# Shaping a nanobody interface against a VapC toxin

The starting design was a nanobody of 112 residues, modelled against a mostly helical face of a VapC family toxin from a type II toxin-antitoxin system of Cyanophyceae. All structures and binding outcomes here are computational predictions, not measured results.

Target sequence: MSHKKAYIDSGVLITAFQGIQSASIKAYQILNDENRQFASSRFVQLEVLPKATFNKQQEEIEFYETFFLAVNYWATDLEKIIQNAHEIAGTYGLAAMDALHVAAALQIRPLA

Starting nanobody: EVQLVESGGGLVQAGGSLRLSCVASGITLSTYHLAWYRQPPGNERDWVATIFFANTLYADSVKGRFTVSRDNAKNTLYLQMNSLEPEDTATYYCWDLGNDIWGQGTLVTVSS

Predicted starting complex, target first:
Amino acid sequence: MSHKKAYIDSGVLITAFQGIQSASIKAYQILNDENRQFASSRFVQLEVLPKATFNKQQEEIEFYETFFLAVNYWATDLEKIIQNAHEIAGTYGLAAMDALHVAAALQIRPLA
Amino acid sequence: EVQLVESGGGLVQAGGSLRLSCVASGITLSTYHLAWYRQPPGNERDWVATIFFANTLYADSVKGRFTVSRDNAKNTLYLQMNSLEPEDTATYYCWDLGNDIWGQGTLVTVSS
Repeated sequence: MSHKKAYIDSGVLITAFQGIQSASIKAYQILNDENRQFASSRFVQLEVLPKATFNKQQEEIEFYETFFLAVNYWATDLEKIIQNAHEIAGTYGLAAMDALHVAAALQIRPLA
Repeated sequence: EVQLVESGGGLVQAGGSLRLSCVASGITLSTYHLAWYRQPPGNERDWVATIFFANTLYADSVKGRFTVSRDNAKNTLYLQMNSLEPEDTATYYCWDLGNDIWGQGTLVTVSS
């Protein structure tokens, strides 16, 4: 069975760690799908790690760090992501972080 | 009583194999984050391997030689260690992040 790339955003990680309600069940299923390979960006790291660090949440930090260790595909061309996010935000009216995540996800692209 | 108990350590010659077990009692092993660490004599505790949801992750020094697995029916985490080297000599610990509990350790000694 072919593996599909999935860009995992901060919301999925935060919801999976909190481990409650129907939303966390879906986040858990996304992370536990053996047919998916994870993609991420340093923007996701910036959204989840500093807040957990400030709140002194060591188990939460370890959960996120383990996820980042499991990432197979990193969107790394940050200058291009920022350029594309400008165009995306201007075209679709997105907030800055949403546009950065969309641009990062497009850089990764699922394999057909 | 809630505890993790490691077993299977011992003395083995270089090139040999050992299988470590970590049995949980009083709790069920977490579904999403289980790890092996090791502490070489006189050194700090080093990460070895982790099960994170459907992924298995390994330190570079053990990739291809060690395999982490779990048996949910036996509430047990395993570490299969092949092609052992003297540098693998350490006390091996299991850790369950979700329950935040460590085992007591099992000593592995690899002779040259």

Residues are numbered sequentially along each chain, not by an antibody scheme. In the binder's CDR2 loop, F52 lay against target F63, T66 and F67, and F53 against target Y28, L31, N32 and F63. CDR1 met target F63 and T66, while binder L57 and framework residue W47 both touched target L69. CDR3 faced the target's acidic pair, E59 and E62.

## Step 1: A54S

Binder A54 in CDR2, which touched target N32 and E34 and made a backbone hydrogen bond to N32, became serine. The variant scored about level with the start, which remained the running best. Serine kept the hydrogen bond and the E34 contact, and its hydroxyl apparently added nothing useful.

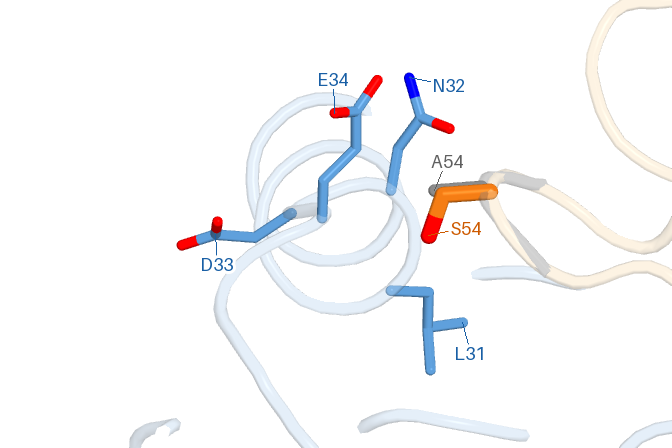
A54S beside target N32 and E34, with the old side chain in gray, the new one in orange and target residues in blue. Throughout, dashed lines are the polar contacts of just the one model drawn; a bond that most other predictions lack is treated as absent in the text.

## Step 2: N55R

Binder N55 in CDR2, which only grazed target F38, became arginine. Predicted affinity increased, and this became the running best. R55 lay against F38 and hydrogen-bonded to the backbone of target L31, D33 and R36. Its length and several donor groups probably let it reach carbonyls left available where the target's helix gave way to a loop and strand.

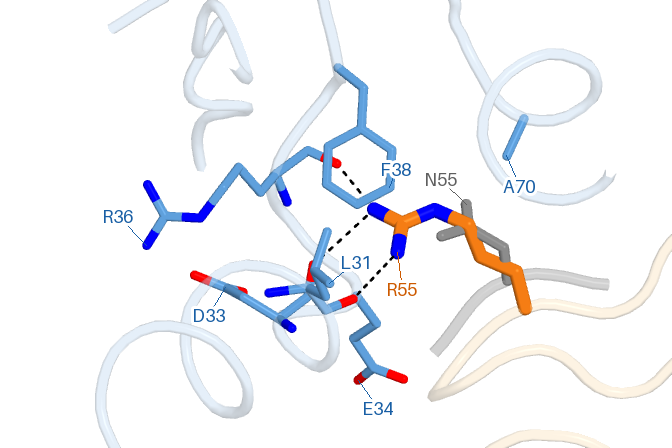
N55R with target L31, D33, R36 and F38.

## Step 3: Y32R, R55N and L57I

Binder Y32, on target F63, became arginine; R55, bonded to the target backbone, reverted to asparagine; and L57, on target L69 and A70, became isoleucine. The combination scored far below the running best. I57 kept both contacts, but R32 merely brushed target Y28, and N55 touched only target A70. Losing the backbone bonds was a likely cause, though the changes were not separated.

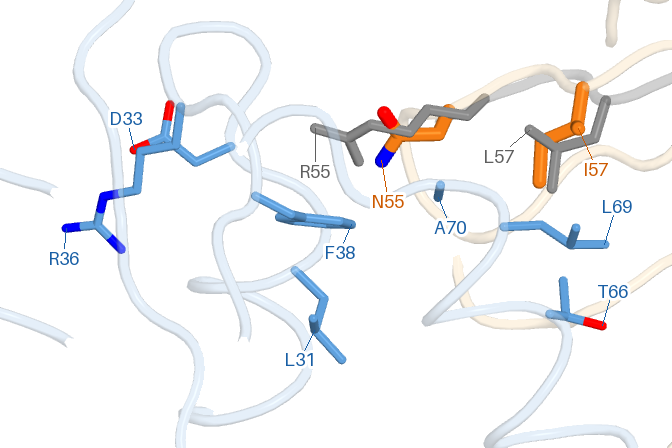
R55N and L57I with target L31, D33, R36, F38, L69 and A70.

## Step 4: L97R

Binder L97 in CDR3, which rested on target E59 and E62 in the running best, became arginine. The calculation disfavored the change. R97 kept both contacts, adding a salt bridge to E62 and a hydrogen bond to the E59 backbone. However, binder H33 lost its bond to target T66, R55 its bond to target L31, and W47 its contact with target L69. These losses may have outweighed the charge pairing.

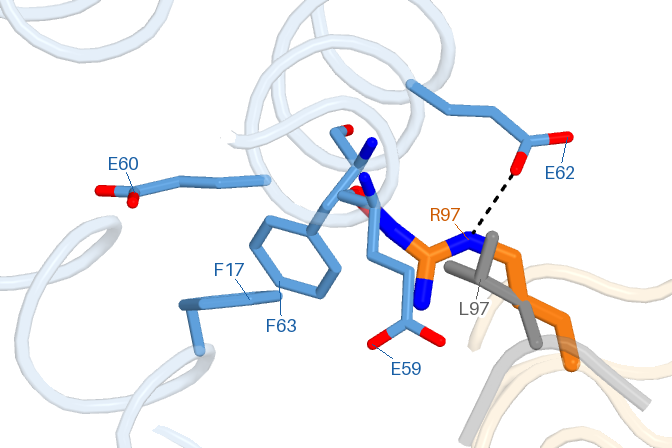
L97R with target E59 and E62.

## Step 5: L97F

The same leucine, on target E59 and E62, next became phenylalanine. Predicted affinity decreased sharply from the running best. The ring touched target E59 and F63 but not E62, while binder H33 lost its bond to target T66 and binder D100 its contact with E59. A rigid ring may have unsettled its neighbours.

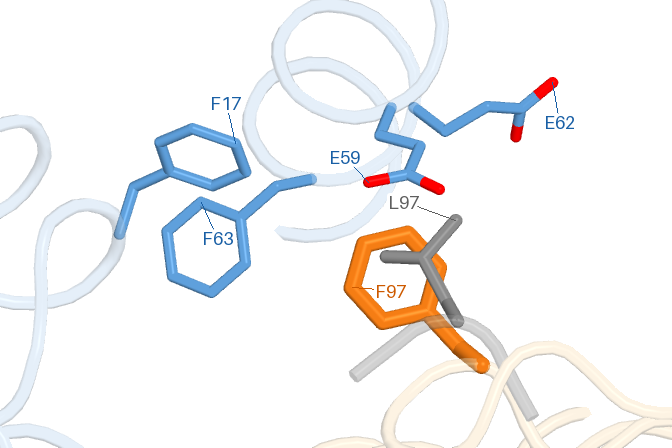
L97F with target E59, E62 and F63.

## Step 6: L97Y

Tyrosine then replaced binder L97 against target E59 and E62. It came out behind the running best in the prediction. Y97 touched target E59, E62 and F63 and hydrogen-bonded to the E59 backbone, while binder D100 lost its E59 contact. All three larger residues had fared worse than leucine, suggesting limited room.

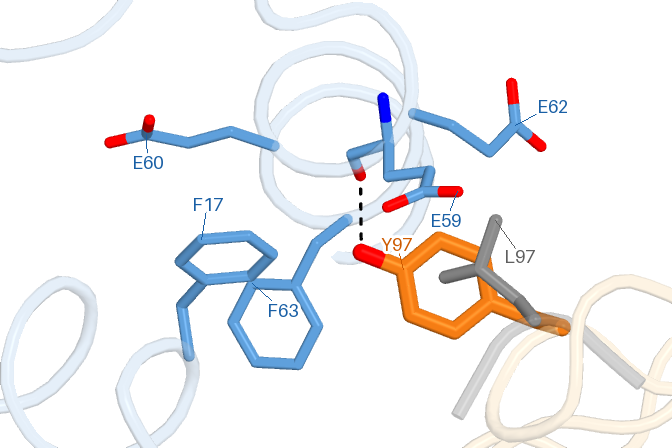
L97Y with target E59, E62 and F63.

## Step 7: Y32A, T50A and L97A

Three binder residues became alanine: Y32, on target F63; T50, just brushing target T66; and L97, on target E59 and E62. The prediction was essentially unchanged, and the running best stood. A32 touched target I20 and Y28, A50 still grazed T66, and A97 had no lasting contact, while binder W95 reached E59. The original side chains seemed dispensable, although gains and losses could have cancelled.

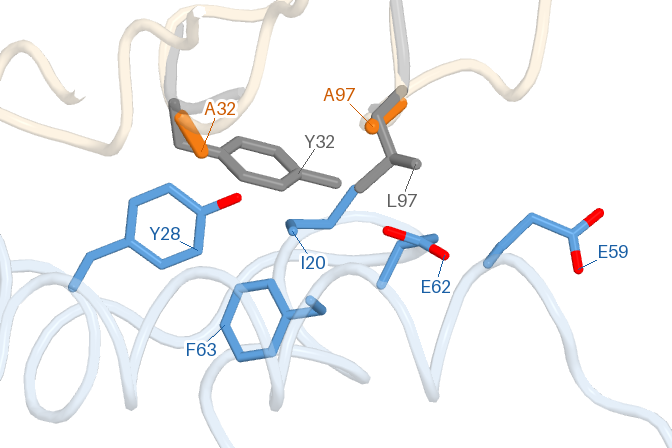
Y32A and L97A with target I20, Y28, E59, E62 and F63.

## Step 8: F53Y

Binder F53, nestled among target Y28, L31, N32 and F63, became tyrosine. This scored above the running best and was carried forward with R55. Tyrosine touched the same residues with no new hydrogen bond, so the contacts did not explain the gain.

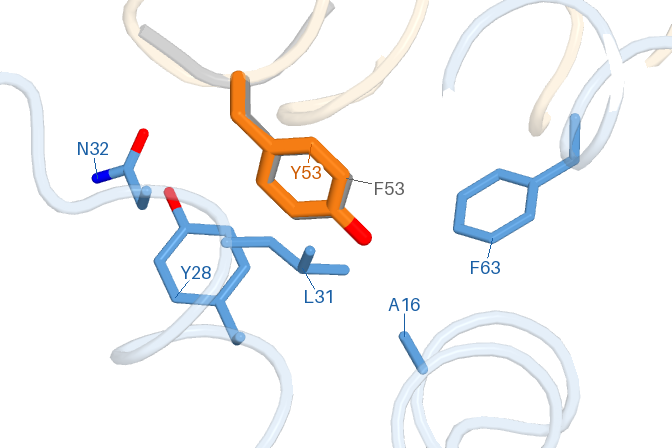
F53Y with target Y28, L31, N32 and F63.

## Step 9: Y53K

Binder Y53, against target Y28, L31, N32 and F63, became lysine. The calculation strongly disfavored this relative to the running best and could not place the nanobody reliably. A flexible, charged chain was probably a poor substitute for a ring in this largely nonpolar patch.

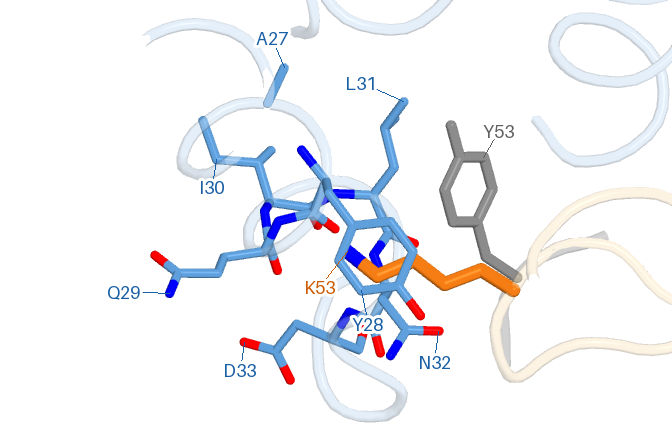
Y53K laid onto the earlier design's pose, near target Y28, L31 and N32.

## Step 10: R55G

Binder R55, which lay on target F38 and bonded to the backbone of target L31, D33 and R36, became glycine. The variant scored far below the running best, and no trustworthy arrangement of the complex emerged. Removing the side chain presumably removed an anchor and may also have loosened CDR2.

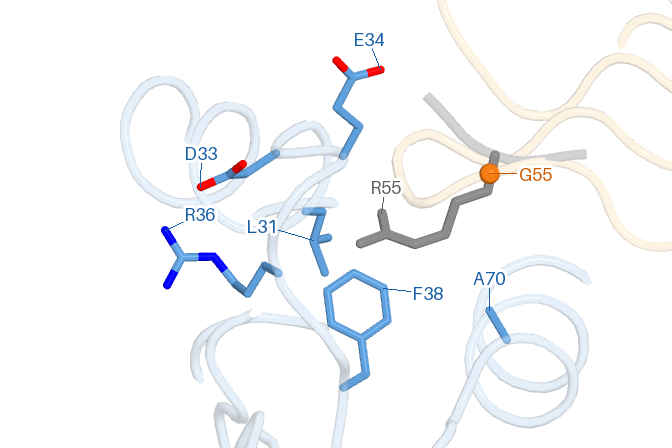
R55G laid onto the earlier design's pose, near target L31, D33, R36 and F38.

## Step 11: L34N, Y53F and D100A

Binder L34, without a stable target contact, became asparagine; Y53, in the patch around target L31, reverted to phenylalanine; and D100, against the like-charged target E59, became alanine. Predicted affinity held about steady, so the running best was retained. N34 stayed out of the interface, F53 kept the ring's contacts, and A100 touched E59. Binder T31 and W95 gained hydrogen bonds to target Y28 and E62, respectively, and binder H33 reached E62. Relief of charge repulsion may have offset costs from the other changes.

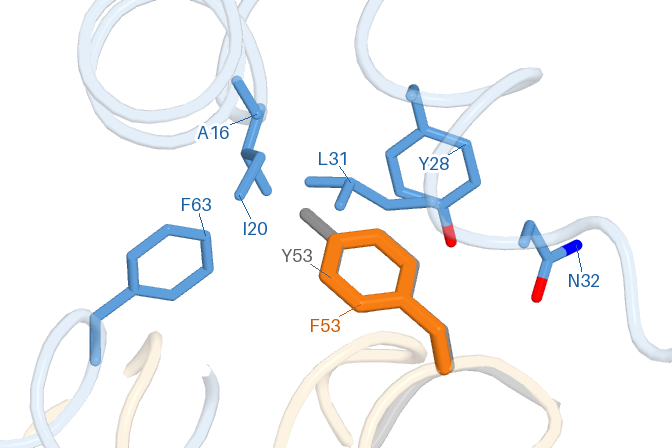
Y53F with target Y28, L31, N32 and F63.

## Step 12: H33N, R55F and L57Y

Binder H33, hydrogen-bonded to target T66, became asparagine; R55, on target F38 and the nearby backbone, became phenylalanine; and L57, on target L69 and A70, became tyrosine. The prediction put this far behind the running best and left its placement uncertain. A phenyl ring cannot donate arginine's hydrogen bonds, which plausibly contributed, but the other changes could also have hurt.

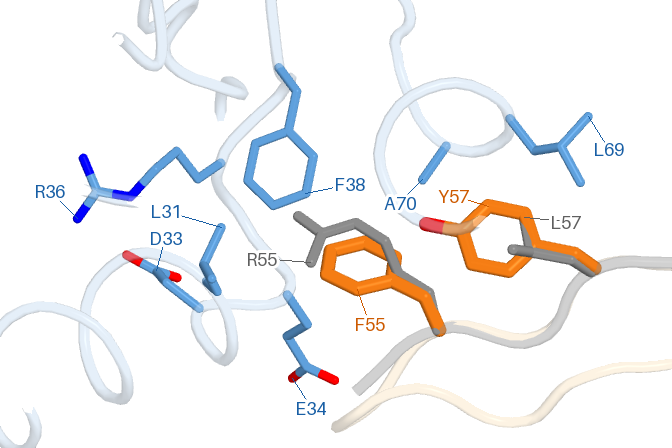
R55F and L57Y laid onto the earlier design's pose, near target R36, F38, L69 and A70.

## Step 13: R55M

Methionine replaced binder R55 at target F38 and the backbone of target L31, D33 and R36. Predicted affinity decreased greatly from the running best. M55 touched target F38 and A70 without hydrogen bonding, and binder L97 lost contact with target E59. Since a long nonpolar chain still reached F38, arginine's advantage probably lay in its guanidinium tip.

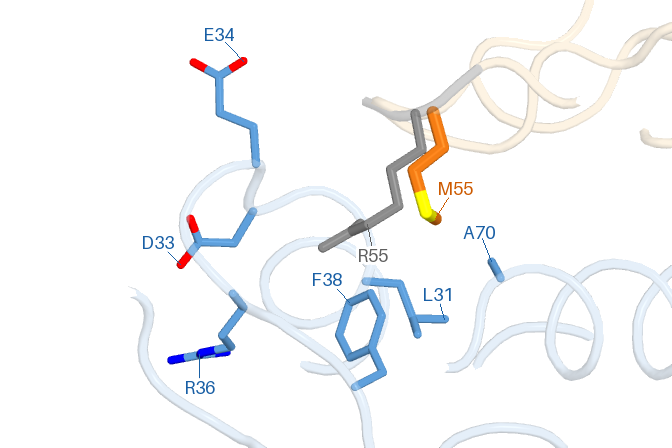
R55M with target L31, D33, R36, F38 and A70.

## Step 14: A54G

Binder A54, with its backbone bond to target N32 and contacts with target N32 and E34, became glycine. This scored below the running best. G54 lost the bond and only skimmed E34, although binder Y32, H33 and W95 gained contacts with target Y28, F63 and E59, respectively. Since serine had been tolerated, a small side chain probably helped hold the turn in shape.

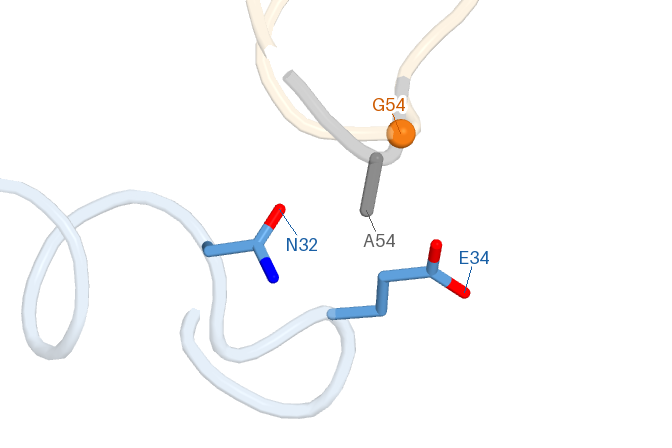
A54G with target N32 and E34.

## Step 15: T31S, H33F and D100K

Binder T31, on target Y28, became serine; H33, bonded to target T66, became phenylalanine; and D100, beside target E59, became lysine. The trio came out ahead in the prediction and joined the running best.

S31 kept the Y28 contact, and F33 gave up the hydrogen bond but spread across target E62, F63 and T66. K100 touched E59 without a salt bridge. Binder W95 now rested on E59 and hydrogen-bonded to E62. Broader packing and the removal of repulsion were both plausible reasons, but no single change could be credited.

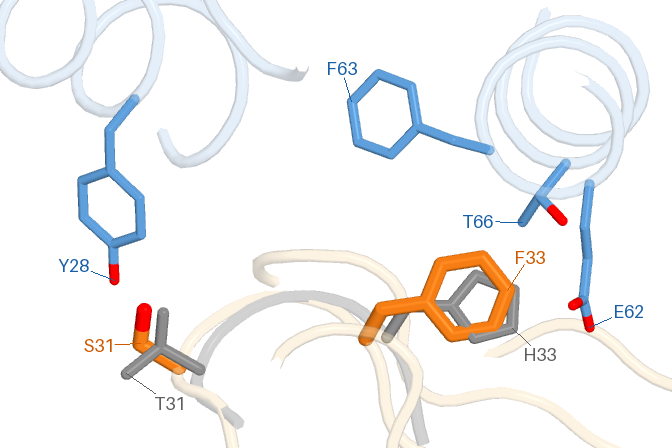
H33F and T31S with target Y28, E62, F63 and T66.

## Step 16: Y53F

Binder Y53, still among target Y28, L31, N32 and F63, reverted to phenylalanine. The variant scored about even with the running best, which kept its tyrosine. The ring's contacts persisted, though binder S31 lost touch with Y28. The hydroxyl's advantage in step 8 therefore seemed uncertain, or dependent on the surrounding sequence.

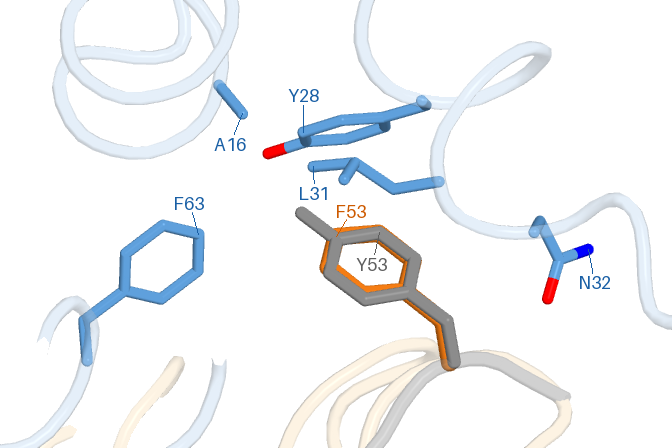
Y53F among target A16, Y28, L31, N32 and F63.

## Step 17: F33G, R55F and L97K

Binder F33, across target E62, F63 and T66, became glycine; R55, on target F38 and the backbone of target L31 and R36, became phenylalanine; and L97, on target E59 and E62, became lysine. The calculation heavily disfavored this against the running best.

G33 made no lasting contact, and F55 touched target F38 and A70 without hydrogen bonds. Binder S31, Y37 and W47 lost their links to target Y28, E62 and L69, respectively. New salt bridges, from binder K97 to E62 and binder K100 to E59, apparently could not compensate.

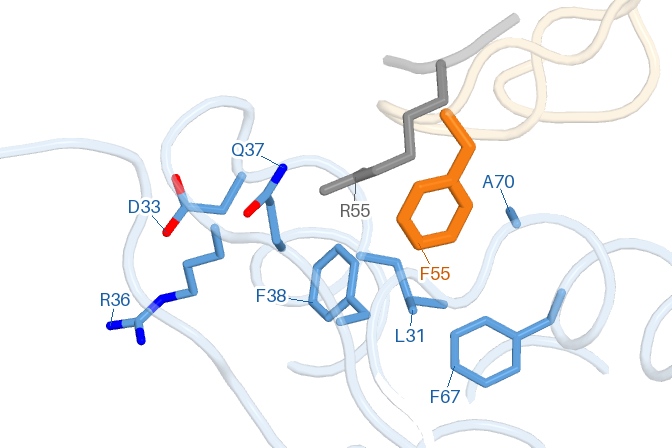
R55F with target L31, R36, F38 and A70.

## The final design

The overall best came from step 15 and scored far above the start, carrying T31S, H33F, F53Y, N55R and D100K. Its interface was predicted with confidence.

Final nanobody: EVQLVESGGGLVQAGGSLRLSCVASGITLSSYFLAWYRQPPGNERDWVATIFYARTLYADSVKGRFTVSRDNAKNTLYLQMNSLEPEDTATYYCWDLGNKIWGQGTLVTVSS

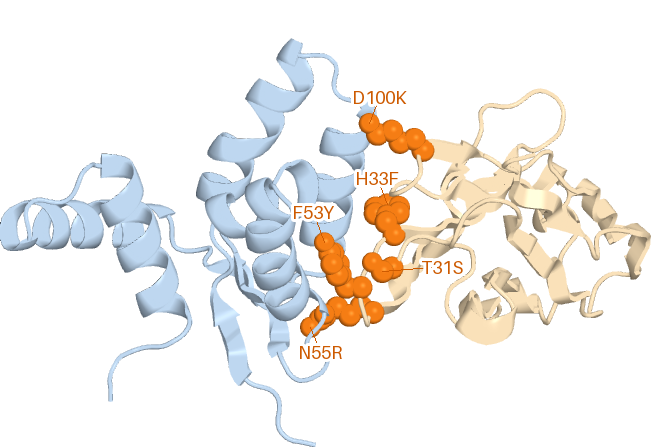
The whole final complex, with the target in pale blue, the binder in pale orange and side chains that differ from the start as orange spheres.

## What this target wants from a binder

The predictions favored an interface anchored by CDR2. The clearest preference was arginine at binder position 55, lying on target F38 and donating hydrogen bonds to the target backbone. Position 53 suited an aromatic ring, tyrosine or phenylalanine, and position 54 suited alanine or serine. Binder F52, L57 and W47 supplied nonpolar packing along the helix from target F63 to A70, though none was tested alone.

Phenylalanine at binder position 33 and lysine at 100 were favored as a group with serine at 31, consistent with covering target F63 and keeping negative charge away from target E59. Position 97 suited leucine, with alanine tolerated in combination.

The predictions argued against replacing binder R55, and against lysine at 53, glycine at 54 and bulky residues at 97. Salt bridges to the target's acidic pair brought no net predicted gain when packing and backbone hydrogen bonds were lost elsewhere.